Designing a minibinder against a phage tail assembly protein

The target is a phage tail assembly protein from Rhodospirillales, possibly one domain of it.

Target sequence: MDQTVRLRQAVQAHGKEIETLVLREPTGEDITVCGYPMKFGDGEAQPEAKAISKYIARLADVPPSTVKQLSTADYNECLMVIMGFFMPPESLQQNQTMGSA

Starting binder sequence: SDNVVGRQRFPIRNPTPEQLRAVARAYVEDLAARGVEIERQLIEEVFELDGQPVLFAAYRLRDGDRLPVVVFETDDGVVEADARRMPN

A model of the two together, with the target as the first chain:
């Protein structure tokens, strides 16, 4: 359930250098605080960087300043993990399953 | 722990959204040729991160696992595609 991201470039968190982030699975409280990691509304869902950055900090227990240090590659790997947590495990797609077709 | 499926790089600089979509298709086709049993595509979107286009896609695998994919330009000036297998 937890997803480990091995950083290509080390970052500073809590006064020490780290080379991994461990992202726990989100809860309803995380959604309340961060919002959904993608926009809904006008059709298709798109990742939202502001929400993704909040999820990285919260799920990996690092300050926002640590998230700003992530390389593009390491940030995008975290994005991939977070978006993956919100994809349904079965063939269930909200639009198709809920009759939005 | 580490569920990374693969990492591929493509000699493309300053990719357009259309080039990112083409890379994602080639990458996923190669994964399928190597035995990754993709059942369907769930989403494919290109968005902007710090002024740079990034593609996110996700697939459902035959066994119900999810396969998120990102495609983006690295700091080295090549396009990279990455995927992770996330268990059901």
């Amino acid at each position: 359930m937890d997803q480990t991201v091995r950083l290509r470039q080390a970052v500073q968190a809590h006064g020490k250098e780290i080379e991994t982030l461990v992202l726990r699975e989100p809860t309803g409280e995380d959604i309340t605080v961060c919002g959904y990691p993608m926009k809904f509304g006008d059709g298709e869902a798109q990742p939202e960087a502001k929400a993704i950055s909040k999820y990285i900090a919260r799920l990996a227990d690092v300050p926002p300043s640590t998230v700003k240090q992530l390389s593009t590659a390491d940030y995008n790997e975290c994005l991939m993990v977070i978006m993956g947590f919100f994809m349904p495990p079965e063939s269930l797609q909200q639009n198709q399953t809920m009759g939005s077709a | 722990s580490d569920n990374v499926v693969g990492r591929q790089r493509f000699p493309i600089r300053n990719p357009t959204p259309e080039q990112l979509r083409a890379v994602a298709r080639a990458y996923v086709e190669d994964l399928a040729a190597r035995g990754v049993e993709i059942e369907r595509q769930l989403i494919e979107e290109v968005f902007e991160l710090d002024g740079q286009p990034v593609l996110f896609a996700a697939y459902r695998l035959r066994d119900g696992d999810r396969l998120p994919v990102v495609v983006f330009e690295t700091d080295d000036g090549v396009v990279e595609a990455d995927a992770r297998r996330m268990p059901n």

All structures and changes in binding described here are computed predictions, not laboratory measurements.

Problem: The starting binder is our current lead. Its Phe47 rests against target Pro47 and Leu79, its Glu80 forms a salt bridge with target Arg8, its Arg9 lies near that same arginine, and its Gln41 makes no lasting contact. How does Arg9→Phe + Gln41→Asn + Phe47→Gln + Glu80→Lys compare with the lead in predicted affinity?

Solution: It falls far short. The binder shifts, and although its Gln47 hydrogen-bonds to the backbone of target Ala45, it leaves target Leu79. Binder Lys80 puts a positive charge beside target Arg8, which also loses its salt bridge to binder Asp82. Repulsion and lost hydrophobic contact probably both contribute.

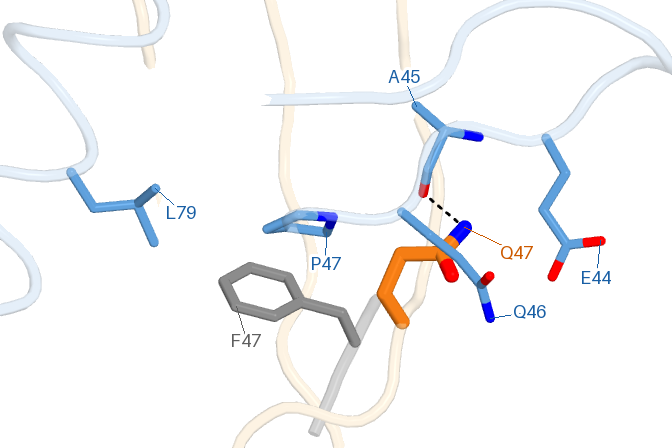
Phe47→Gln near target Ala45, Pro47 and Leu79, with the old side chain gray, the new one orange and target residues blue. Each close-up shows one of several predicted models, with close polar atoms joined by dashes; some don't hold up in repeat predictions, and the text doesn't count them.

Problem: Binder Arg60 touches target Glu90 and Ser91, and binder Phe72 lies on the target helix at Thr72, Ala73 and Asn76. Does Arg9→His + Arg60→Met + Phe72→His + Glu80→Tyr show enhanced predicted affinity over the current lead?

Solution: No, it is greatly diminished. Binder His72 hydrogen-bonds to target Asn76 but covers less of the helix, and binder Tyr80 only grazes target Arg8. The smaller footprint and missing salt bridge are plausible causes.

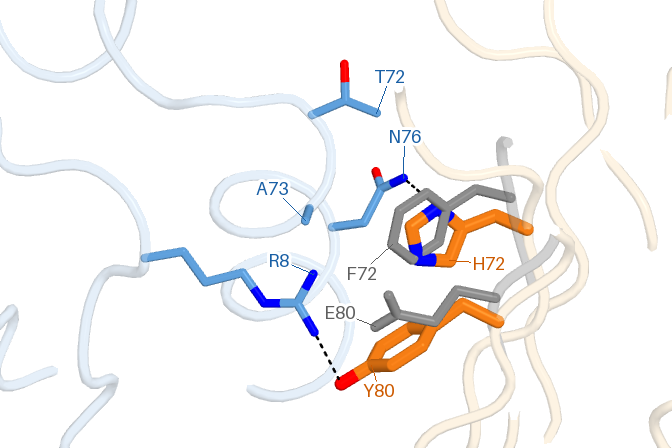
Phe72→His + Glu80→Tyr with target Arg8, Thr72, Ala73 and Asn76.

Problem: Binder Ile43 brushes target Ala45 and Met87, while binder Met86 nestles among target Gln3, Val81, Gly84 and Phe85. How does Ile43→Val + Met86→Gln alter recognition of the target?

Solution: Predicted recognition is essentially unchanged, so the lead stays. The valine meets target Met87. The glutamine gives up target Phe85 but hydrogen-bonds to the backbone of target Val81, perhaps an even trade.

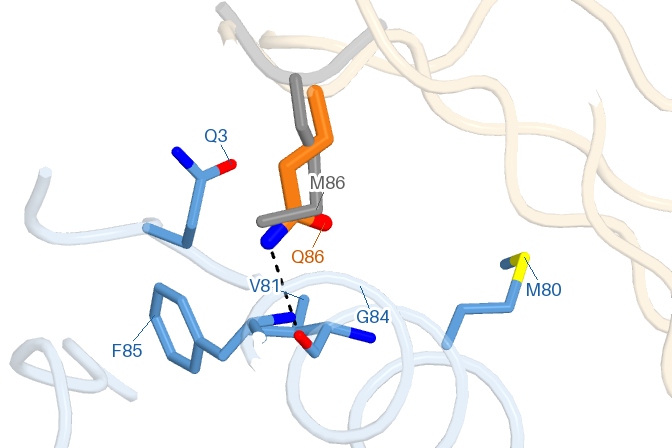
Met86→Gln with target Gln3, Val81, Gly84 and Phe85.

Problem: Binder Gln41 has no steady partner, and binder Arg60 lies against target Glu90 and Ser91. Classify predicted binding after Gln41→Tyr + Arg60→Asn as increased, decreased or unchanged.

Solution: About unchanged. The tyrosine finds no partner either, and the asparagine scarcely reaches target Glu90, suggesting that the arginine contributes little here.

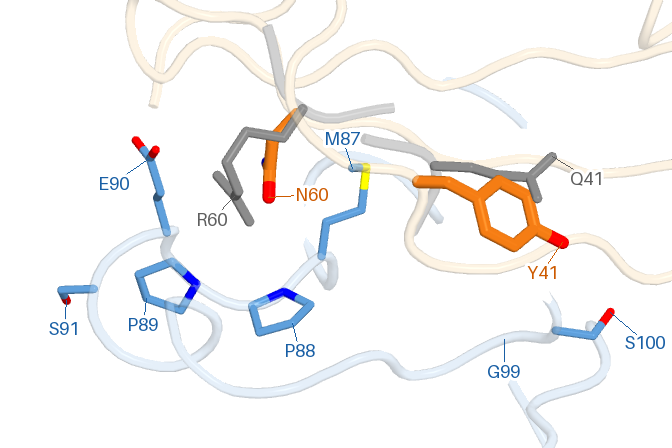
Gln41→Tyr + Arg60→Asn with target Pro89, Glu90 and Ser91.

Problem: Binder Arg84, on the fifth strand, forms a salt bridge with target Glu77, hydrogen-bonds to target Gln3 and the Thr4 backbone, and leans on target Met80 and Val81. Say what Arg60→His + Arg84→Glu does to the interaction.

Solution: It is predicted to loosen it. Binder Glu84 loses that network and faces the like charge of target Glu77. Since binder position 60 tolerates other replacements, charge reversal is the likelier cause.

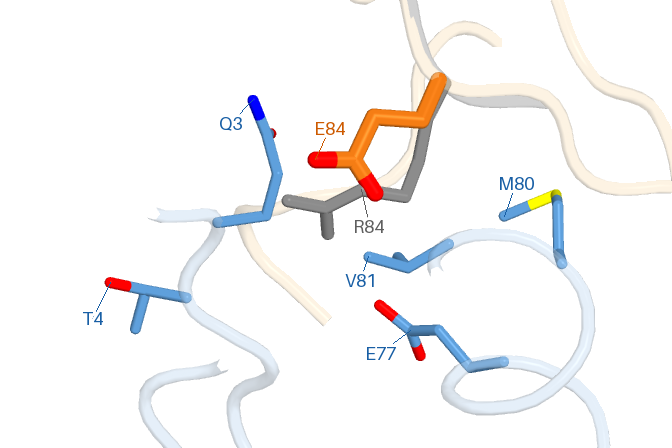
Arg84→Glu with target Gln3, Thr4, Glu77, Met80 and Val81.

Problem: Binder Phe56, on the third strand, presses against target Met83, and binder Ile43 skims target Ala45 and Met87. How does Ile43→Phe + Phe56→Arg compare with the current lead in predicted affinity?

Solution: It falls short. Binder Phe43 makes only glancing contact, while binder Arg56 touches target Met38 and Met83 and pairs with target Glu48. Placing a charge among methionines may cost more than the salt bridge returns.

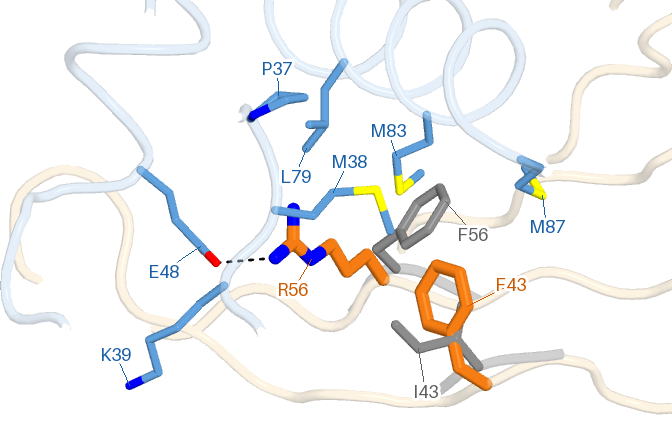
Ile43→Phe + Phe56→Arg with target Met38, Glu48 and Met83.

Problem: Binder Arg66 hydrogen-bonds to the target backbone at Gly84 and Met87 and lies along target Met87 and Pro89. Does Arg60→Met + Arg66→Met enhance predicted affinity over the lead?

Solution: No, it is comparable. Binder Met60 grazes target Pro89, and binder Met66 stays on target Met87 without the hydrogen bonds. Nonpolar contact seems sufficient there.

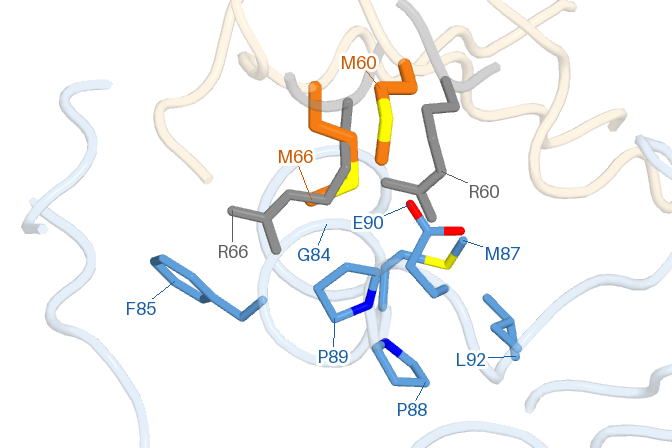
Arg60→Met + Arg66→Met with target Gly84, Met87, Pro89 and Glu90.

Problem: Binder Glu45 touches target Ala45 and the like-charged target Glu44, while binder Phe72 covers the helix. How does Glu45→Phe + Phe72→Met alter recognition?

Solution: Predicted recognition worsens sharply. Binder Phe45 reaches target Met38, Ala45 and Pro47, but binder Met72 loses target Thr72, and binder Asp82 parts from target Arg8. A flexible chain may be a poor substitute for a flat ring, though neither swap is tested alone.

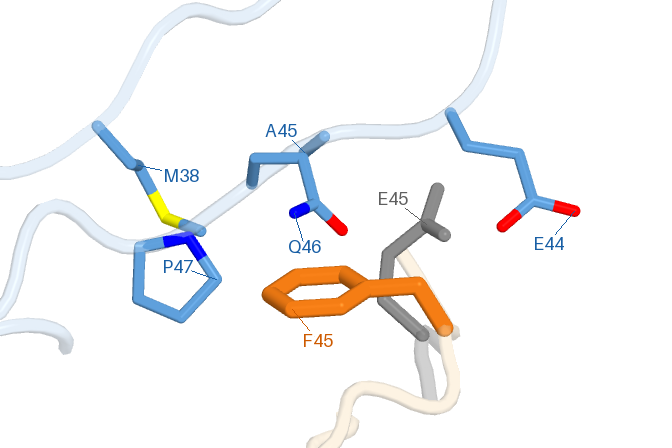
Glu45→Phe with target Met38, Glu44, Ala45 and Pro47.

Problem: Consider the same positions along with binder Glu44, which has no steady contact, and binder Pro87, which brushes target Gln3. Classify predicted binding after Glu44→Ser + Glu45→Leu + Phe72→Met + Pro87→Val as increased, decreased or unchanged.

Solution: Greatly decreased. The leucine touches target Pro47, and the methionine now misses target Ala73. This design shares a hydrophobic residue 45 and Met72 with the previous one, so either could be responsible.

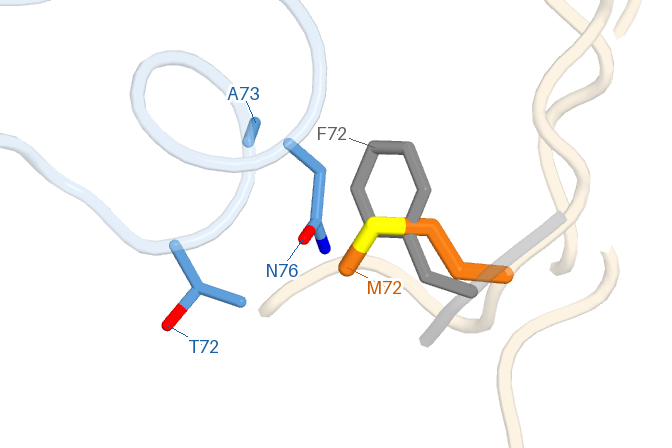
Phe72→Met with target Thr72, Ala73 and Asn76.

Problem: Binder Arg66, Glu80 and Arg84 engage target Met87, Arg8 and Glu77 respectively, and binder Ala83 just reaches target Met80. Say what Arg66→Ser + Glu80→Asp + Ala83→Leu + Arg84→His does to the interaction.

Solution: It is predicted to loosen it severely, and the binder cannot be placed reliably. Shortening several side chains that make polar contacts may be the cause, but there are no dependable new contacts to inspect.

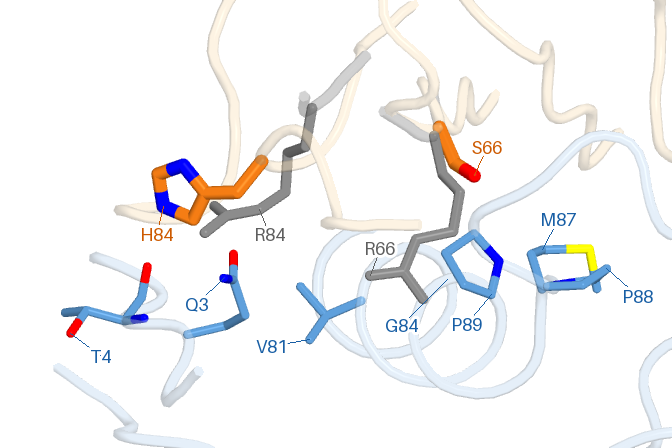
Arg66→Ser + Arg84→His, laid onto the earlier design's pose, with target Gln3, Val81, Gly84 and Met87.

Problem: Binder Arg40 grazes target Ser91, and binder Phe72 spans target Thr72, Ala73 and Asn76. How does Arg40→Met + Phe72→Tyr compare with the current lead in predicted affinity?

Solution: It matches the lead closely. The methionine finds target Gln96, and the tyrosine keeps the whole helix footprint, unlike histidine or methionine. A six-membered aromatic ring appears to suit this spot.

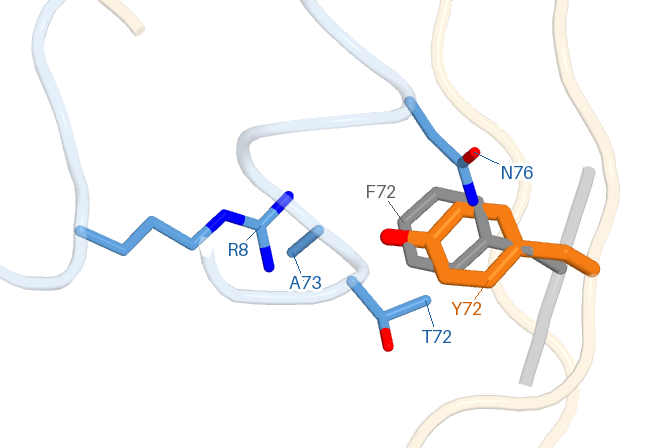
Phe72→Tyr with target Thr72, Ala73 and Asn76.

Problem: Binder Phe56 and Pro68 sit on target Met83 and Met80 respectively, while binder Ile43 and Glu73 make only light contact. Does Ile43→Gly + Phe56→Ile + Pro68→Lys + Glu73→Arg enhance predicted affinity?

Solution: No, it is greatly diminished, and no trustworthy arrangement emerges. Removing hydrophobic bulk and adding charge opposite the methionines may spoil the fit, and glycine may weaken the binder's strand.

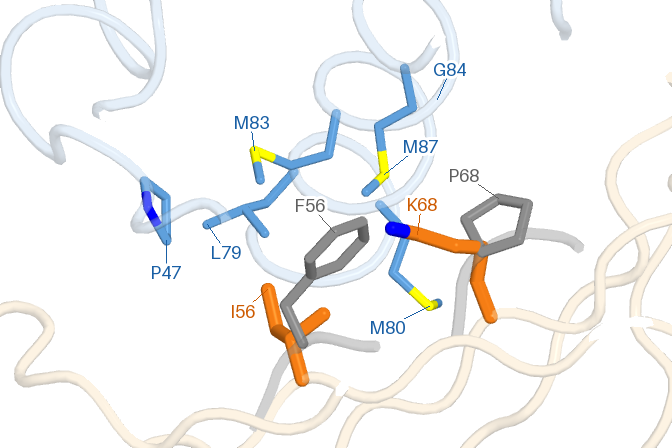
Phe56→Ile + Pro68→Lys with target Leu79, Met80 and Met83.

Problem: Binder Asp2 forms a salt bridge with target Arg6, binder Asn3 brushes target Gln3, and binder Arg60 and Pro68 touch target Glu90 and Met80 respectively. How does Asp2→Trp + Asn3→Tyr + Arg60→Tyr + Pro68→Trp alter recognition?

Solution: Predicted recognition worsens greatly. Binder Tyr60 hydrogen-bonds to the target Pro88 backbone and binder Trp68 spreads over the helix, but the Arg6 salt bridge disappears. Binder Trp2 moves onto target Gln3 and Phe85, which binder Met86 loses. The large rings may displace useful contacts as they make their own.

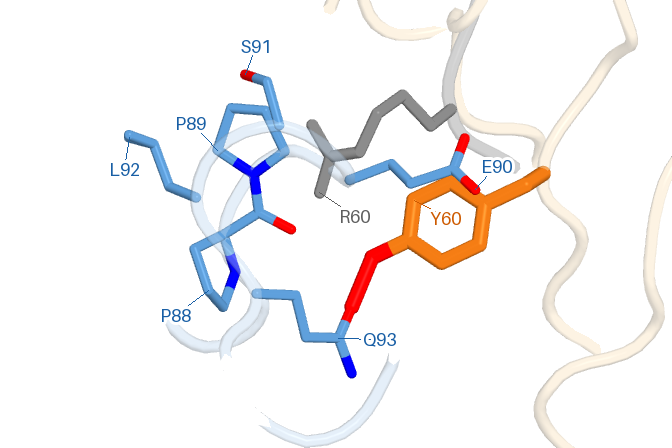
Arg60→Tyr with target Pro88, Pro89 and Glu90.

Problem: Neither Glu39 nor Gly64 of the binder touches the target steadily. Classify predicted binding after Glu39→Arg + Gly64→Ala as increased, decreased or unchanged.

Solution: Greatly decreased, with the binder's placement uncertain. The contacts do not explain this; an effect on the binder's own fold is possible.

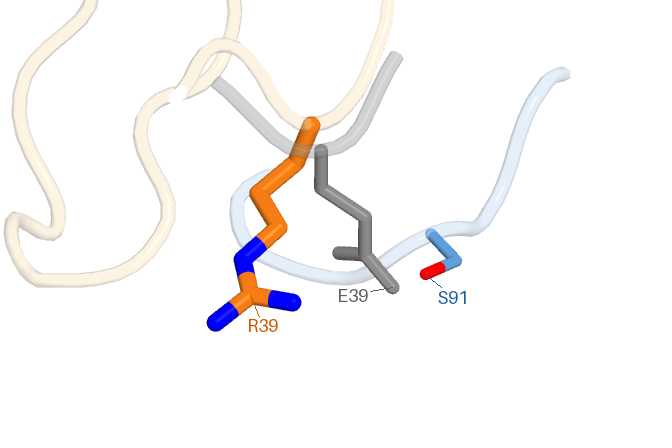
Glu39→Arg, laid onto the earlier design's pose, with target Ser91.

Problem: Binder Leu42, on the second strand, has no steady partner, while binder Arg66 bonds to the target backbone at Gly84 and Met87. Say what Leu42→Arg + Arg66→Leu does to the interaction.

Solution: It is predicted to tighten it, and this design becomes the current lead. Binder Arg42 forms a salt bridge with target Glu90, hydrogen-bonds to the target Pro88 backbone and touches target Met87. Binder Leu66 covers target Gly84 and Met87. The pair seems to add a polar grip on the target loop while preserving nonpolar contact.

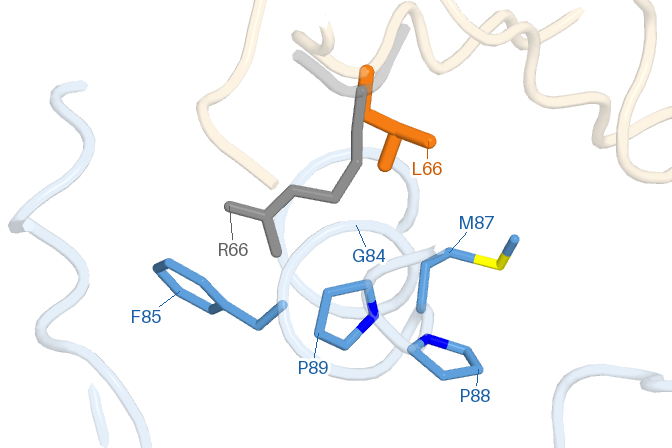
Arg66→Leu with target Gly84, Met87 and Pro88.

Problem: In this lead, binder Arg40 bonds to target Glu90 and Gln94, binder Ile43 touches target Ala45 and Met87, binder Glu45 lies near target Glu44, and binder Leu49 meets target Ala49 and Tyr75. How does Arg40→Lys + Ile43→Met + Glu45→Thr + Leu49→Gln compare in predicted affinity?

Solution: It outperforms the lead, and all four swaps are carried forward. The lysine keeps the Glu90 salt bridge, and the methionine keeps the isoleucine's partners. The threonine hydrogen-bonds to target Gln46 and the Ala45 backbone, while the glutamine stays on target Tyr75 and bonds to target Asn76. Relieving repulsion and adding hydrogen bonds probably help, though no swap is isolated.

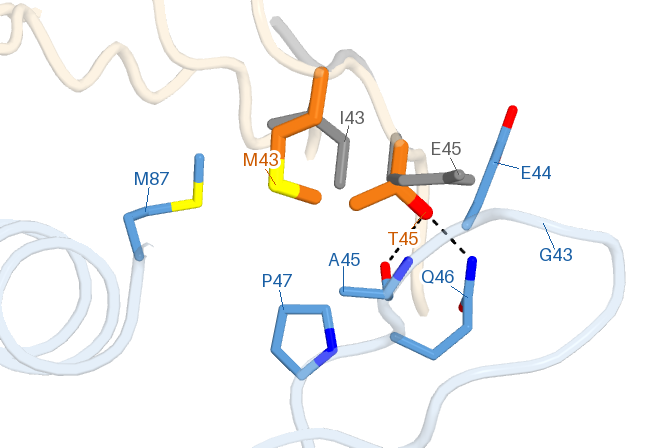
Ile43→Met + Glu45→Thr with target Glu44, Ala45, Gln46 and Met87.

Problem: Binder Asp2 now only grazes target Arg6, and binder Pro68 rests on target Met80. Does Asp2→Pro + Pro68→Asn enhance predicted affinity over the current lead?

Solution: No, it is comparable, and the lead stays. Binder Pro2 has no steady contact, while binder Asn68 remains on target Met80 and bonds to its backbone. Compact size may distinguish asparagine from the lysine and tryptophan tried here.

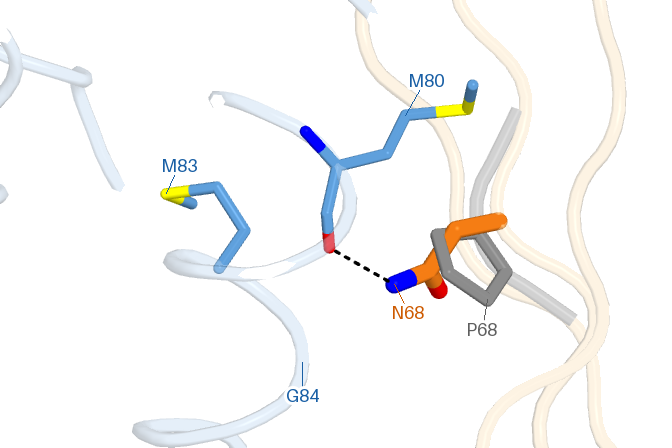
Pro68→Asn with target Met80, Met83 and Gly84.

Problem: Binder Leu66 covers target Gly84 and Met87, and binder Arg85 skims target Gln3. How does Leu66→Asn + Arg85→Glu alter recognition?

Solution: Predicted recognition worsens. Binder Glu85 remains peripheral, while binder Asn66 hardly reaches target Met87. Arginine, methionine and leucine all offer more nonpolar surface there, which may explain the difference.

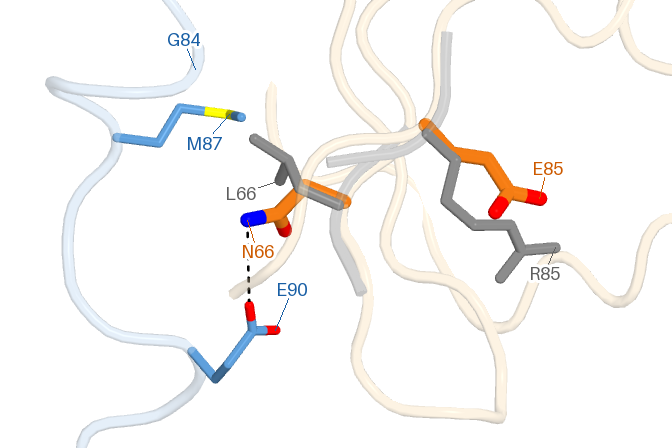
Leu66→Asn + Arg85→Glu with target Gly84, Met87 and Glu90.

Problem: Binder Arg7 lies against the like-charged target Arg8, and binder Val70 fits against target Asn76 and Met80. Classify predicted binding after Arg7→Trp + Val70→Gly as increased, decreased or unchanged.

Solution: Decreased. The tryptophan stays on target Arg8 without the repulsion, but the glycine scarcely meets target Met80. Binder Gln49 and Phe56 also lose target Asn76 and Leu79 respectively, suggesting that the valine supports its neighbours' fit.

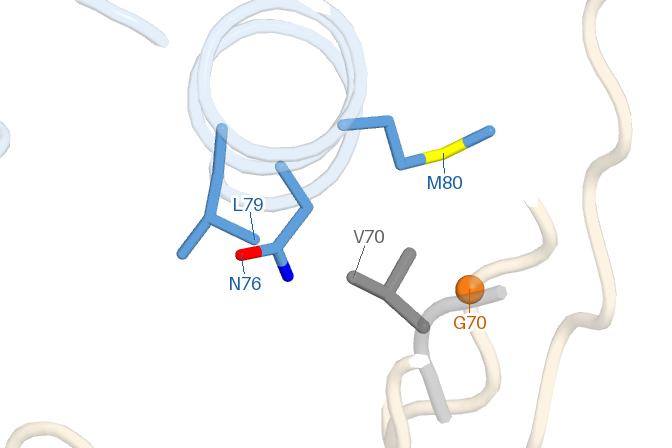
Val70→Gly with target Asn76, Leu79 and Met80.

The best design overall carries Arg40→Lys + Leu42→Arg + Ile43→Met + Glu45→Thr + Leu49→Gln + Arg66→Leu. It is predicted to bind far better than the start, with a confidently modelled interface.

Final binder sequence: SDNVVGRQRFPIRNPTPEQLRAVARAYVEDLAARGVEIEKQRMETVFEQDGQPVLFAAYRLRDGDLLPVVVFETDDGVVEADARRMPN

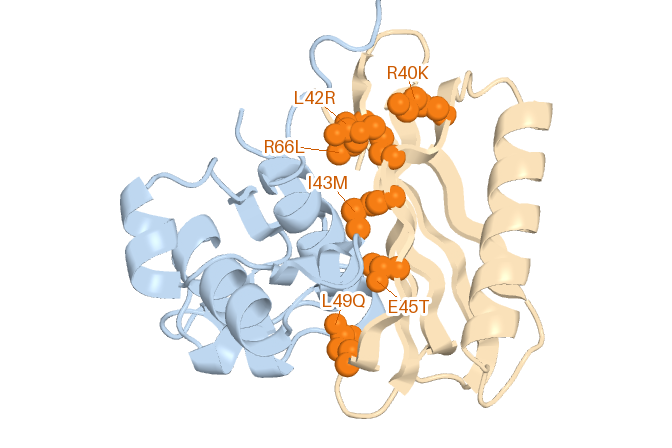
The final complex, with the target pale blue, the binder pale orange and side chains that differ from the start as orange spheres.

What, then, does this target want? Because the swaps come in groups, each preference is an inference. The predictions favor a largely hydrophobic sheet against the target helix from Thr72 to Phe85: aromatic rings at binder positions 47, 56 and 72, valine at 70, a compact residue at 68, and enough nonpolar length at 66 to reach target Met87.

Around that core they favor matched polar partners: acids at binder 80 and 82 for target Arg8, arginine at binder 84 for target Glu77, positive charges at binder 40 and 42 for target Glu90, and neutral hydrogen-bonding side chains at binder 45 and 49 for target Gln46 and Asn76. They disfavor reversing the charges at binder 80 and 84, putting charge into the core or hollowing it out, and adding bulky rings that displace existing contacts.